Substitutions in a minibinder against an SMP-30/Gluconolactonase/LRE-like protein

The target was an SMP-30/Gluconolactonase/LRE-like region domain-containing protein from the PVC group.

Target sequence: MFDLAGNLSLKVSDVTNSNGICWNAEATVMYYIDTPTKKILAYPFENETGEIGEPSMVVDTGKAGFAGSPDGMTIDAEGKLWVAMCHGGTVLRIDPLSGELLHQVDFPCVETTACAFGGPNLERLFVTTGLHKTLDEPDAGKVFLVDGLGVSGVPSFAYGK

Starting binder: MRIRPVEPEDLTSKRNRMTVKFLKAQKEYGRLVKKYMEAGDKEKLRKVLLEALRMKQAIRAAS

Modelled complex:
């Protein structure tokens, strides 16, 4: 919920149903996260019917040693995943074909919960954060902007090719 | 690379406001997808997945 200062706050109760979902530009693959599993999955996707096939694993973030658990997710124009790691204080850029970590963005609070590209030319990453149960983190709960990433989100005209 | 909290000035942009609203809607669709996957309800699952995809496409077209 916005206030006059532009602050957003995510309540602890809002994170109990944490997961991420996004599609490649062609909408032929659905990437899916169920946060407690710590796994990022790829489902074949039929964009006319909404039917999904058998999943394959992109990465097990727990076995890979990434702190926290994968939560909200989006995709960039190069087809790479951007995954908010809740309780990990990061957003990770991951290659969905190899599961490899390509880039890590560190935040000043641990509950990074979701992300999406926006701004001019979709070149800014918006990242939602929540409040930690016990830590007093001054900017926690606010939405953050990340500039200067050198990549952009998927334009709307690329969907439905 | 620069990281900062969103300021009220950023929200004068319609595109930025829509992006933030999309983040909230995205979580709600994720909740429904998990529900229908766990229930094995293939009909509701495919419908909610199509709705989520179309919403993402519509939000980007409006920005």
């Amino acid at each position: 919920m916005f206030d006059l200062a532009g602050n957003l706050s995510l309540k602890v109760s809002d994170v109990t149903n944490s997961n991420g979902i996004c599609w490649n530009a062609e909408a032929t693959v659905m990437y899916y996260i169920d946060t407690p599993t710590k796994k990022i999955l790829a489902y074949p996707f039929e964009n006319e019917t909404g039917e999904i096939g058998e999943p394959s694993m992109v990465v097990d973030t727990g076995k890979a040693g990434f702190a926290g658990s994968p939560d909200g997710m989006t995709i960039d124009a190069e087809g790479k995943l951007w995954v908010a790691m809740c309780h990990g204080g990061t957003v990770l850029r991951i290659d969905p074909l190899s599961g490899e970590l390509l880039h890590q963005v560190d935040f000043p609070c641990v509950e990074t919960t979701a992300c999406a590209f926006g701004g001019p030319n979709l070149e800014r990453l918006f990242v939602t954060t929540g409040l930690h149960k016990t830590l007093d983190e001054p900017d926690a709960g606010k939405v953050f902007l990340v500039d200067g990433l050198g990549v952009s989100g998927v334009p709307s005209f690329a969907y439905g090719k | 690379m620069r990281i900062r909290p969103v300021e009220p000035e950023d929200l004068t942009s319609k595109r930025n406001r829509m992006t933030v609203k999309f983040l909230k809607a995205q979580k709600e669709y994720g909740r429904l997808v998990k529900k229908y996957m766990e229930a094995g309800d293939k009909e509701k699952l495919r419908k909610v997945l199509l709705e989520a995809l179309r919403m993402k496409q519509a939000i980007r077209a409006a920005s």

Nothing was measured in a laboratory: all structures and outcomes were computed predictions.

Round 1 changed binder valine 6 to leucine and glutamate 28 to valine. Val6, in a loop, touched target Phe126, Val143 and Leu145, while Glu28, in helix 2, had no steady partner. In this binder, the pair boosted predicted binding and gave the current lead. Leu6 kept the same partners, Val28 found none, and binder Lys27 gained a salt bridge to target Asp71. Leucine may have filled the hydrophobic patch better, though its effect was not isolated.

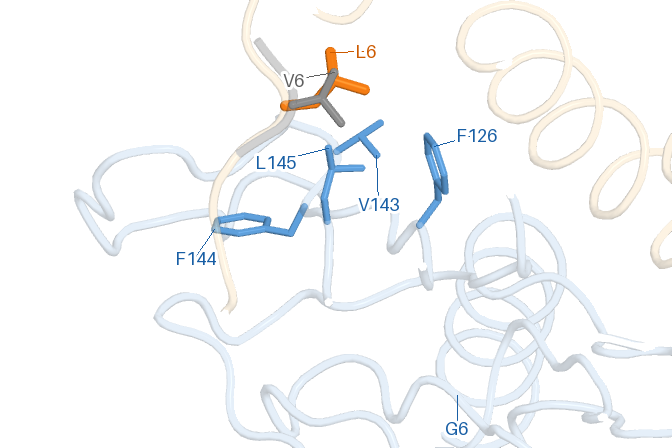
Valine 6 to leucine near target Phe126, Val143 and Leu145, with the old side chain gray, the new one orange and target residues blue. In every panel, a dashed line is a polar contact in that particular model; the text counts only contacts that most of the models share.

Round 2 changed arginine 31 to glutamine and glutamine 57 to alanine. Arg31, in helix 2, had no stable contact, and Gln57, in helix 3, lay against target Tyr159. The predicted consequence for complex formation was negligible, so the lead stayed. Gln31 reached target Val15 while Ala57 only grazed target Phe157, perhaps an even trade.

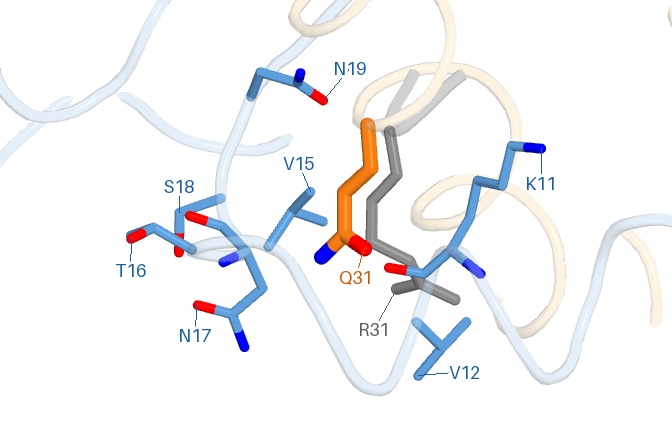
Arginine 31 to glutamine near target Val15, Asn17 and Asn19.

Round 3 changed methionine 1 to histidine and valine 20 to tryptophan. The terminal Met1 rested on target Val105, Val146 and Leu149, and Val20, in helix 2, brushed target Phe126. These substitutions hurt predicted binding and were dropped. His1 added a hydrogen bond to target His103, and Trp20 met target Val143. Either a polar ring among hydrophobic residues or tryptophan's bulk could have outweighed those additions.

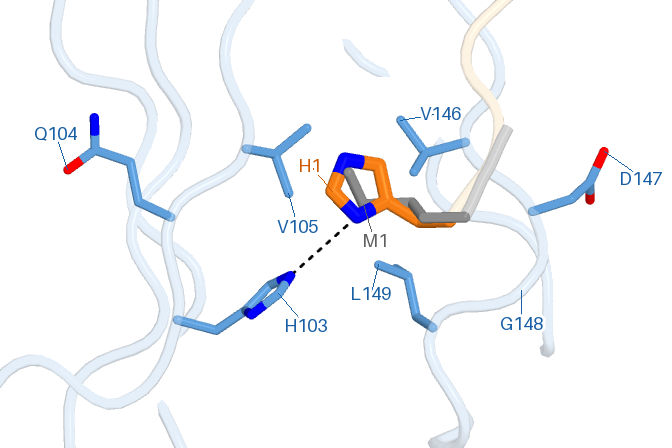
Methionine 1 to histidine near target His103, Val105, Val146 and Leu149.

Round 4 changed arginine 15 to tyrosine and arginine 60 to histidine. Arg15, in helix 2, touched target Gly119; Arg60, in helix 3, touched target Ser156 and hydrogen-bonded to the Val154 backbone. With both, the binder was expected to bind much as before, and neither was kept. Tyr15 lay against target Gly119 and Pro120, and His60 against target Leu122, suggesting that this target loop could accommodate rings.

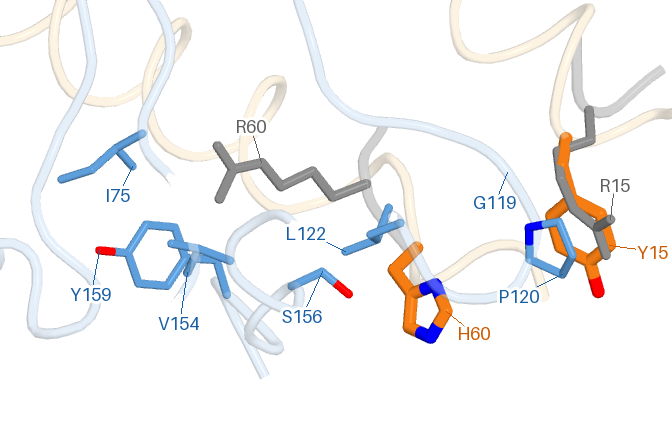
Arginine 15 to tyrosine and arginine 60 to histidine near target Gly119, Pro120, Leu122 and Val154.

Round 5 changed leucine 49 to serine and leucine 50 to threonine in helix 3. Leu49 contacted target Met30 and Phe45, and Leu50 target Thr49 and Gly50. The pair reduced modelled binding and was discarded. Ser49 retained only Phe45, and Thr50 made just glancing contacts. Small polar side chains probably covered this surface less well.

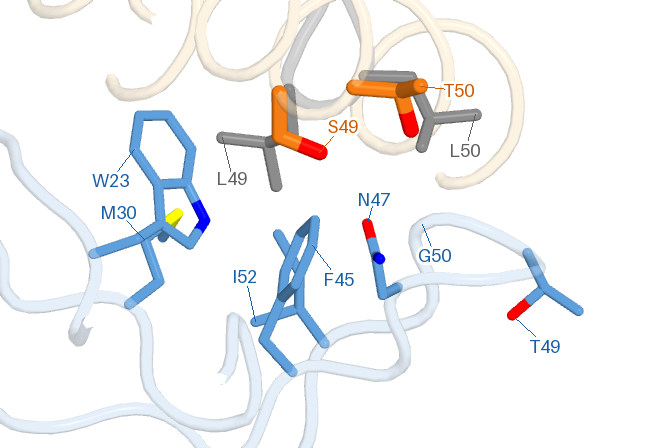
Leucine 49 to serine and leucine 50 to threonine near target Met30, Phe45, Thr49 and Gly50.

Round 6 changed leucine 23 to tryptophan and lysine 34 to tyrosine in helix 2. Leu23 nestled among target strand residues Ala114, Cys115, Ala116, Phe126 and Thr128, and Lys34 formed a salt bridge with target Asp34. The computed consequence was a large loss of binding, so the lead stood. Trp23 also reached target Val127, Tyr34 shifted to target Asn17 and Asn19, and the salt bridges from binder positions 27 and 34 vanished. Crowding and lost charge pairing were both plausible causes.

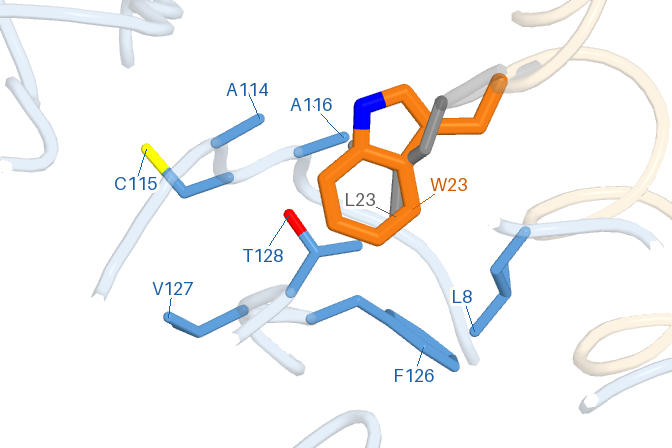
Leucine 23 to tryptophan near target Ala114, Ala116, Phe126 and Thr128.

Round 7 changed arginine 31 to threonine, glutamate 38 to phenylalanine and arginine 60 to isoleucine. Arg31 lacked a steady partner, Glu38 in helix 2 sat near the like-charged target Asp34, and Arg60 met target Val154 and Ser156. The trio hardly changed predicted binding and was set aside. Thr31 hydrogen-bonded to target Asn19, Phe38 touched target Lys11, and Ile60 touched target Leu122, Pro155 and Ser156. The contacts did not explain why no gain followed.

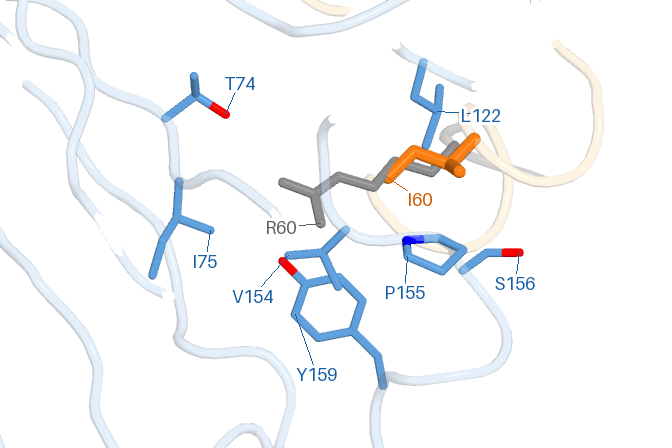
Arginine 60 to isoleucine near target Leu122, Pro155 and Ser156.

Round 8 changed leucine 23 to methionine and lysine 56 to threonine. Leu23 occupied the site around target Ala116 and Phe126, while Lys56, in helix 3, skimmed target Ile21 and Cys22. With these, the binder was predicted to bind more avidly and became the current lead. Met23 added target Val127, Thr56 grazed target Trp23, and binder Gln26 gained a hydrogen bond to the target's Ile21 backbone. Flexible methionine may have fitted well, or shorter threonine may have let the helices settle.

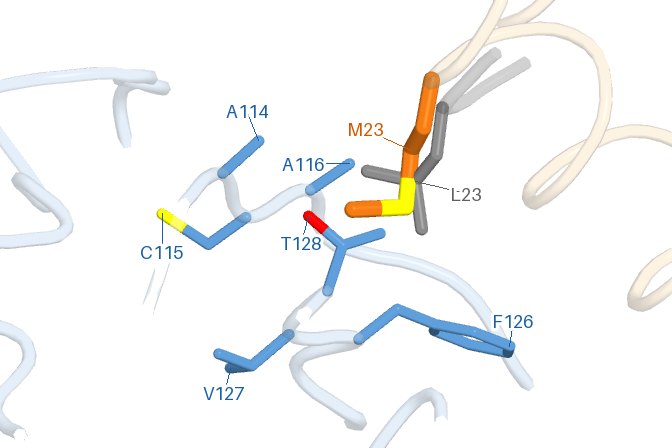
Leucine 23 to methionine near target Ala116, Phe126 and Val127.

Round 9 changed isoleucine 3 to leucine and methionine 23 back to leucine. Ile3, in the binder's strand, touched target Val105, Phe107, Phe144 and Val146, and Met23 lay in the Phe126 site. Predicted binding was essentially unaltered, and the lead remained. Leu3 lost target Val105 and Leu23 lost target Val127, so neither contact seemed essential.

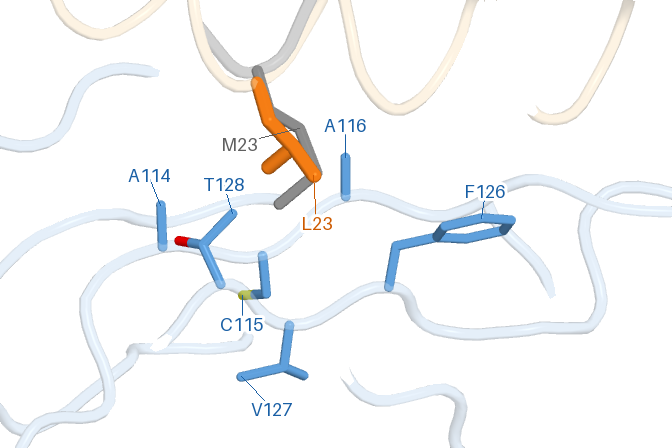
Methionine 23 to leucine near target Ala116, Phe126 and Val127.

Round 10 changed phenylalanine 22 to tryptophan, methionine 23 to leucine and methionine 55 to phenylalanine. In helix 2, Phe22 touched target Ala116 beside Met23's site; in helix 3, Met55 touched target Phe2. The predicted consequence was a gain in binding, making this the current lead. Trp22 met target Ile21, Leu23 gave up target Val127, and Phe55 had no lasting contact. Binder Arg15 and Asn16 also engaged the target loop around Gly119 more fully, so the benefit may have been partly indirect.

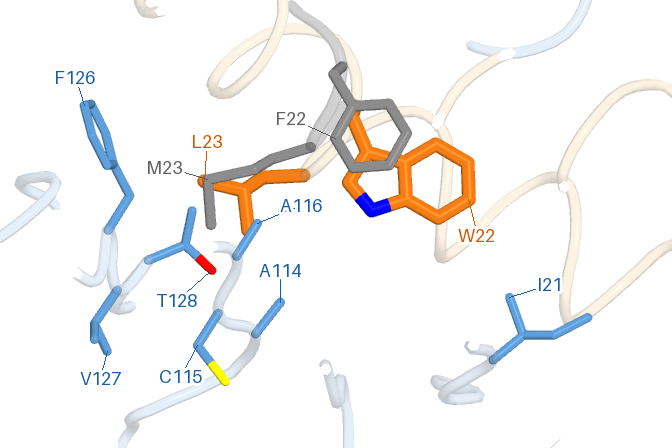
Phenylalanine 22 to tryptophan and methionine 23 to leucine near target Ile21, Ala116 and Phe126.

Round 11 changed lysine 34 and glutamine 57 to methionine. Lys34 paired with target Asp34 and made a backbone hydrogen bond to target Tyr32; Gln57 now had no steady partner. The pair made little difference to modelled binding and was not kept. Met34 preserved the backbone bond and lay against target Val15, Tyr32 and Asp34, while Met57 reached target Tyr159. New packing may have offset the lost salt bridge.

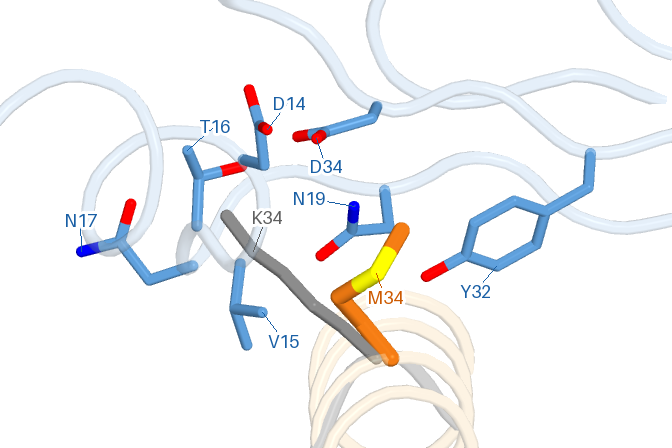
Lysine 34 to methionine near target Val15, Tyr32 and Asp34.

Round 12 changed leucine 23 to tyrosine, valine 33 to arginine and alanine 61 to asparagine. Leu23 filled its usual site, Val33 in helix 2 touched target Tyr32, and Ala61 in helix 3 brushed target Ser156. With these, the binder was expected to bind far less avidly, and the lead held. Arg33 hydrogen-bonded to the target's Asn19 backbone and Asn61 to target Ser156, but Tyr23 had no steady contact, and binder Trp22 and Gln26 lost target Ile21. As in round 6, a large ring at position 23 was the likely, though unproven, problem.

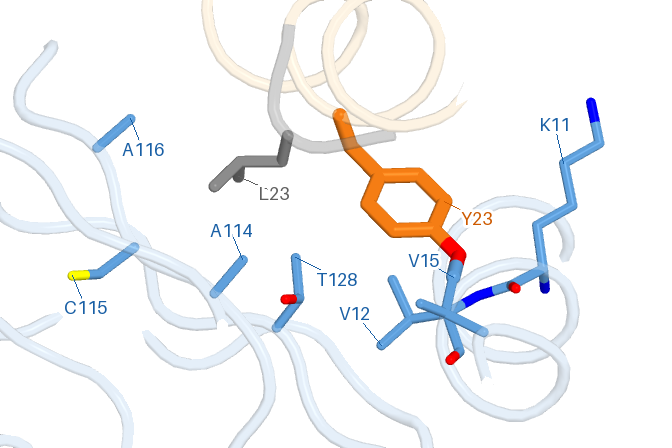
Leucine 23 to tyrosine with target Val15, Ala114, Ala116 and Thr128.

Round 13 changed arginine 46 to phenylalanine and alanine 61 to isoleucine in helix 3. Arg46 touched target Gly50 and hydrogen-bonded to the Thr49 backbone, and Ala61 grazed target Ser156. The pair did not appreciably alter predicted binding and was left behind. Phe46 rested on target Gly50 and Glu51, perhaps compensating for the hydrogen bond, while Ile61 still only grazed Ser156.

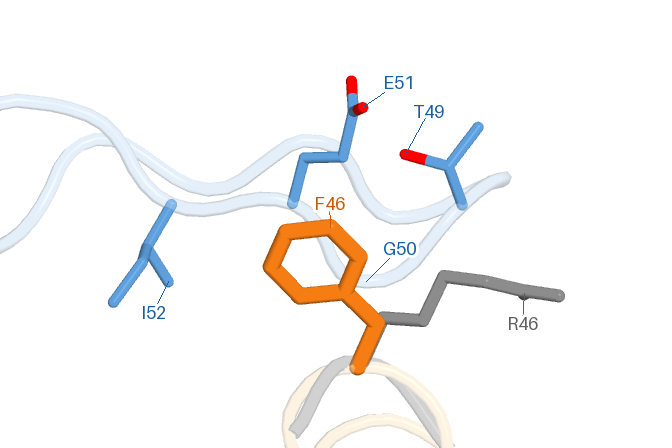
Arginine 46 to phenylalanine near target Thr49, Gly50 and Glu51.

Round 14 changed proline 5 to glycine and arginine 31 to glutamate. Pro5, in the strand, contacted target Asp139 and Lys142, and Arg31 now touched target Asn17. The computed consequence for binding was minimal, leaving the lead in place. Gly5 skimmed target Val143 and Phe144, and Glu31 met target Val15 and Asn17. Both positions appeared tolerant.

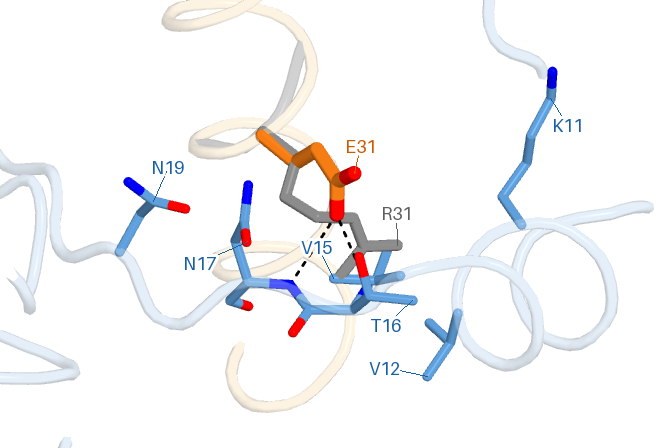
Arginine 31 to glutamate near target Val15 and Asn17.

Round 15 changed leucine 6 to phenylalanine, isoleucine 59 to alanine and arginine 60 to phenylalanine. Leu6 touched target Phe126, Val143 and Leu145, Ile59 in helix 3 brushed target Phe117 and Leu122, and Arg60 touched target Leu122, Val154 and Ser156. The trio hurt predicted binding and was dropped. Phe6 kept its partners, Ala59 had none, and Phe60 retained only Ser156. Binder Arg15 and Asn16 also lost contacts, suggesting a looser hold on the target's Gly119 loop.

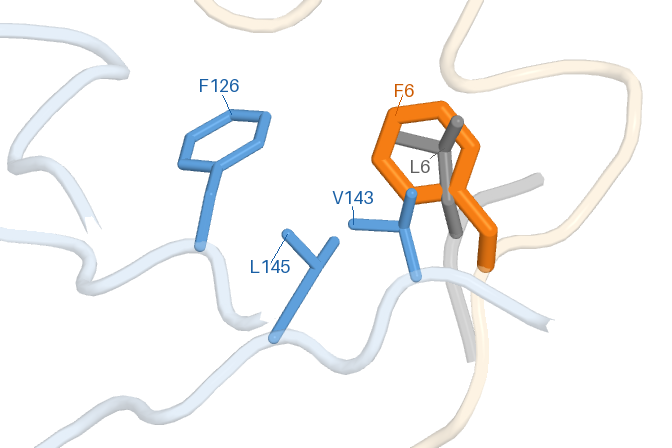
Leucine 6 to phenylalanine near target Phe126, Val143 and Leu145.

Round 16 changed arginine 15 to isoleucine, valine 28 to leucine and alanine 52 to tyrosine. Arg15 touched target Gly118 and Leu122 and hydrogen-bonded to the Gly119 backbone, Val28 grazed target Leu8, and Ala52 in helix 3 faced target Trp23. With these, the binder was predicted to bind less avidly, so none was kept. Ile15 touched only Gly119, Leu28 met target Leu8 and Val12, and Tyr52 reached target Ile21, which binder Trp22 lost. Lost loop hydrogen bonds or competition for Ile21 might have been responsible.

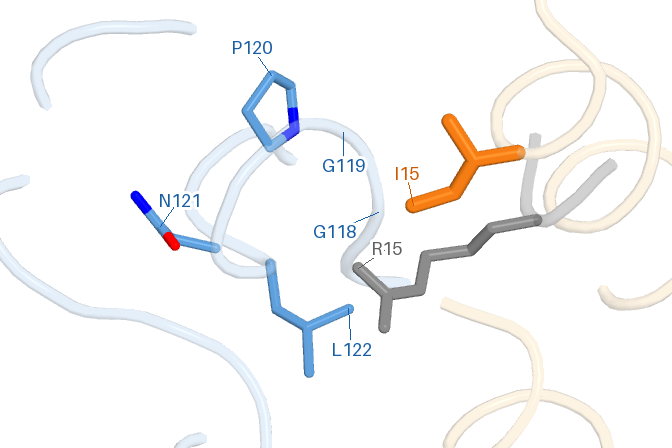
Arginine 15 to isoleucine near target Gly118, Gly119 and Leu122.

Round 17 changed isoleucine 3 to leucine, glutamate 51 to tyrosine and arginine 60 to glutamine. Ile3 touched target Phe107, Phe144 and Val146, Glu51 in helix 3 hydrogen-bonded to the target's Phe2 backbone, and Arg60 touched target Leu122, Val154 and Ser156. Predicted binding stayed about the same, and the lead was retained. Leu3 lost Val146, Tyr51 had no steady partner, and Gln60 kept arginine's neighbours, suggesting that charge there was dispensable.

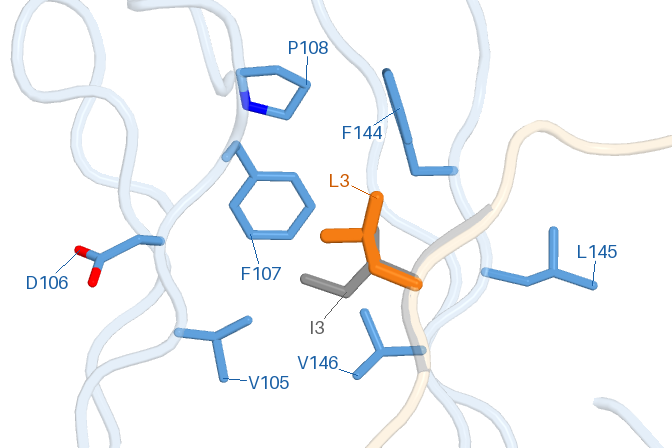
Isoleucine 3 to leucine near target Phe107, Phe144 and Val146.

The best design came from round 10 and was predicted to bind far better than the start. It carried Leu6, Trp22, Val28, Phe55 and Thr56, with Leu23 restored.

Final binder: MRIRPLEPEDLTSKRNRMTVKWLKAQKVYGRLVKKYMEAGDKEKLRKVLLEALRFTQAIRAAS

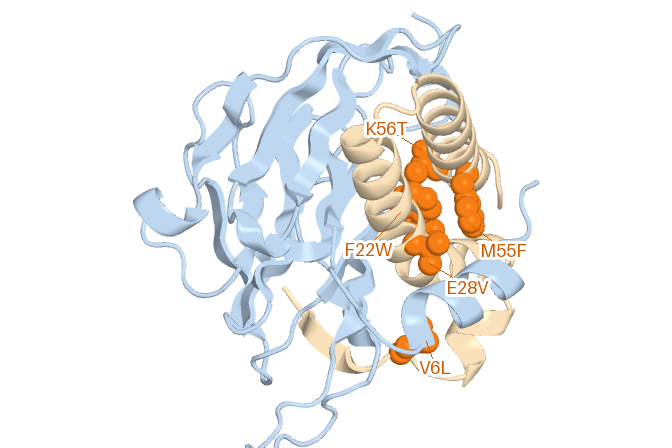
The final complex, with the target pale blue, the binder pale orange and side chains that differ from the start as orange spheres.

Because substitutions always came in groups, the preferences of single positions remained inferences. The predictions favored a hydrophobic centre, with leucine or methionine at binder position 23 against target Ala114 to Ala116, Phe126 and Thr128, leucine at 6 beside it, and tryptophan at 22 on target Ile21. The best design also kept backbone hydrogen bonds from binder positions 2, 4 and 6 to the target strand spanning Val143 to Asp147, plus nonpolar side chains at 1, 3, 49, 50 and 53. Its polar anchors included binder Arg15 and Asn16 at the target's Gly119 loop, Gln26 at the target's Ile21 backbone, and Lys27 at target Asp71.

Binder positions 31 and 57 tolerated varied chemistry, as 60 usually did. The predictions most strongly disfavored designs with a large aromatic at 23, and also went against small polar residues at 49 and 50. Sets containing His1 with Trp20, Phe6 with Ala59 and Phe60, or Ile15 with Leu28 and Tyr52 fared worse too, so new contacts were no guarantee of better predicted binding.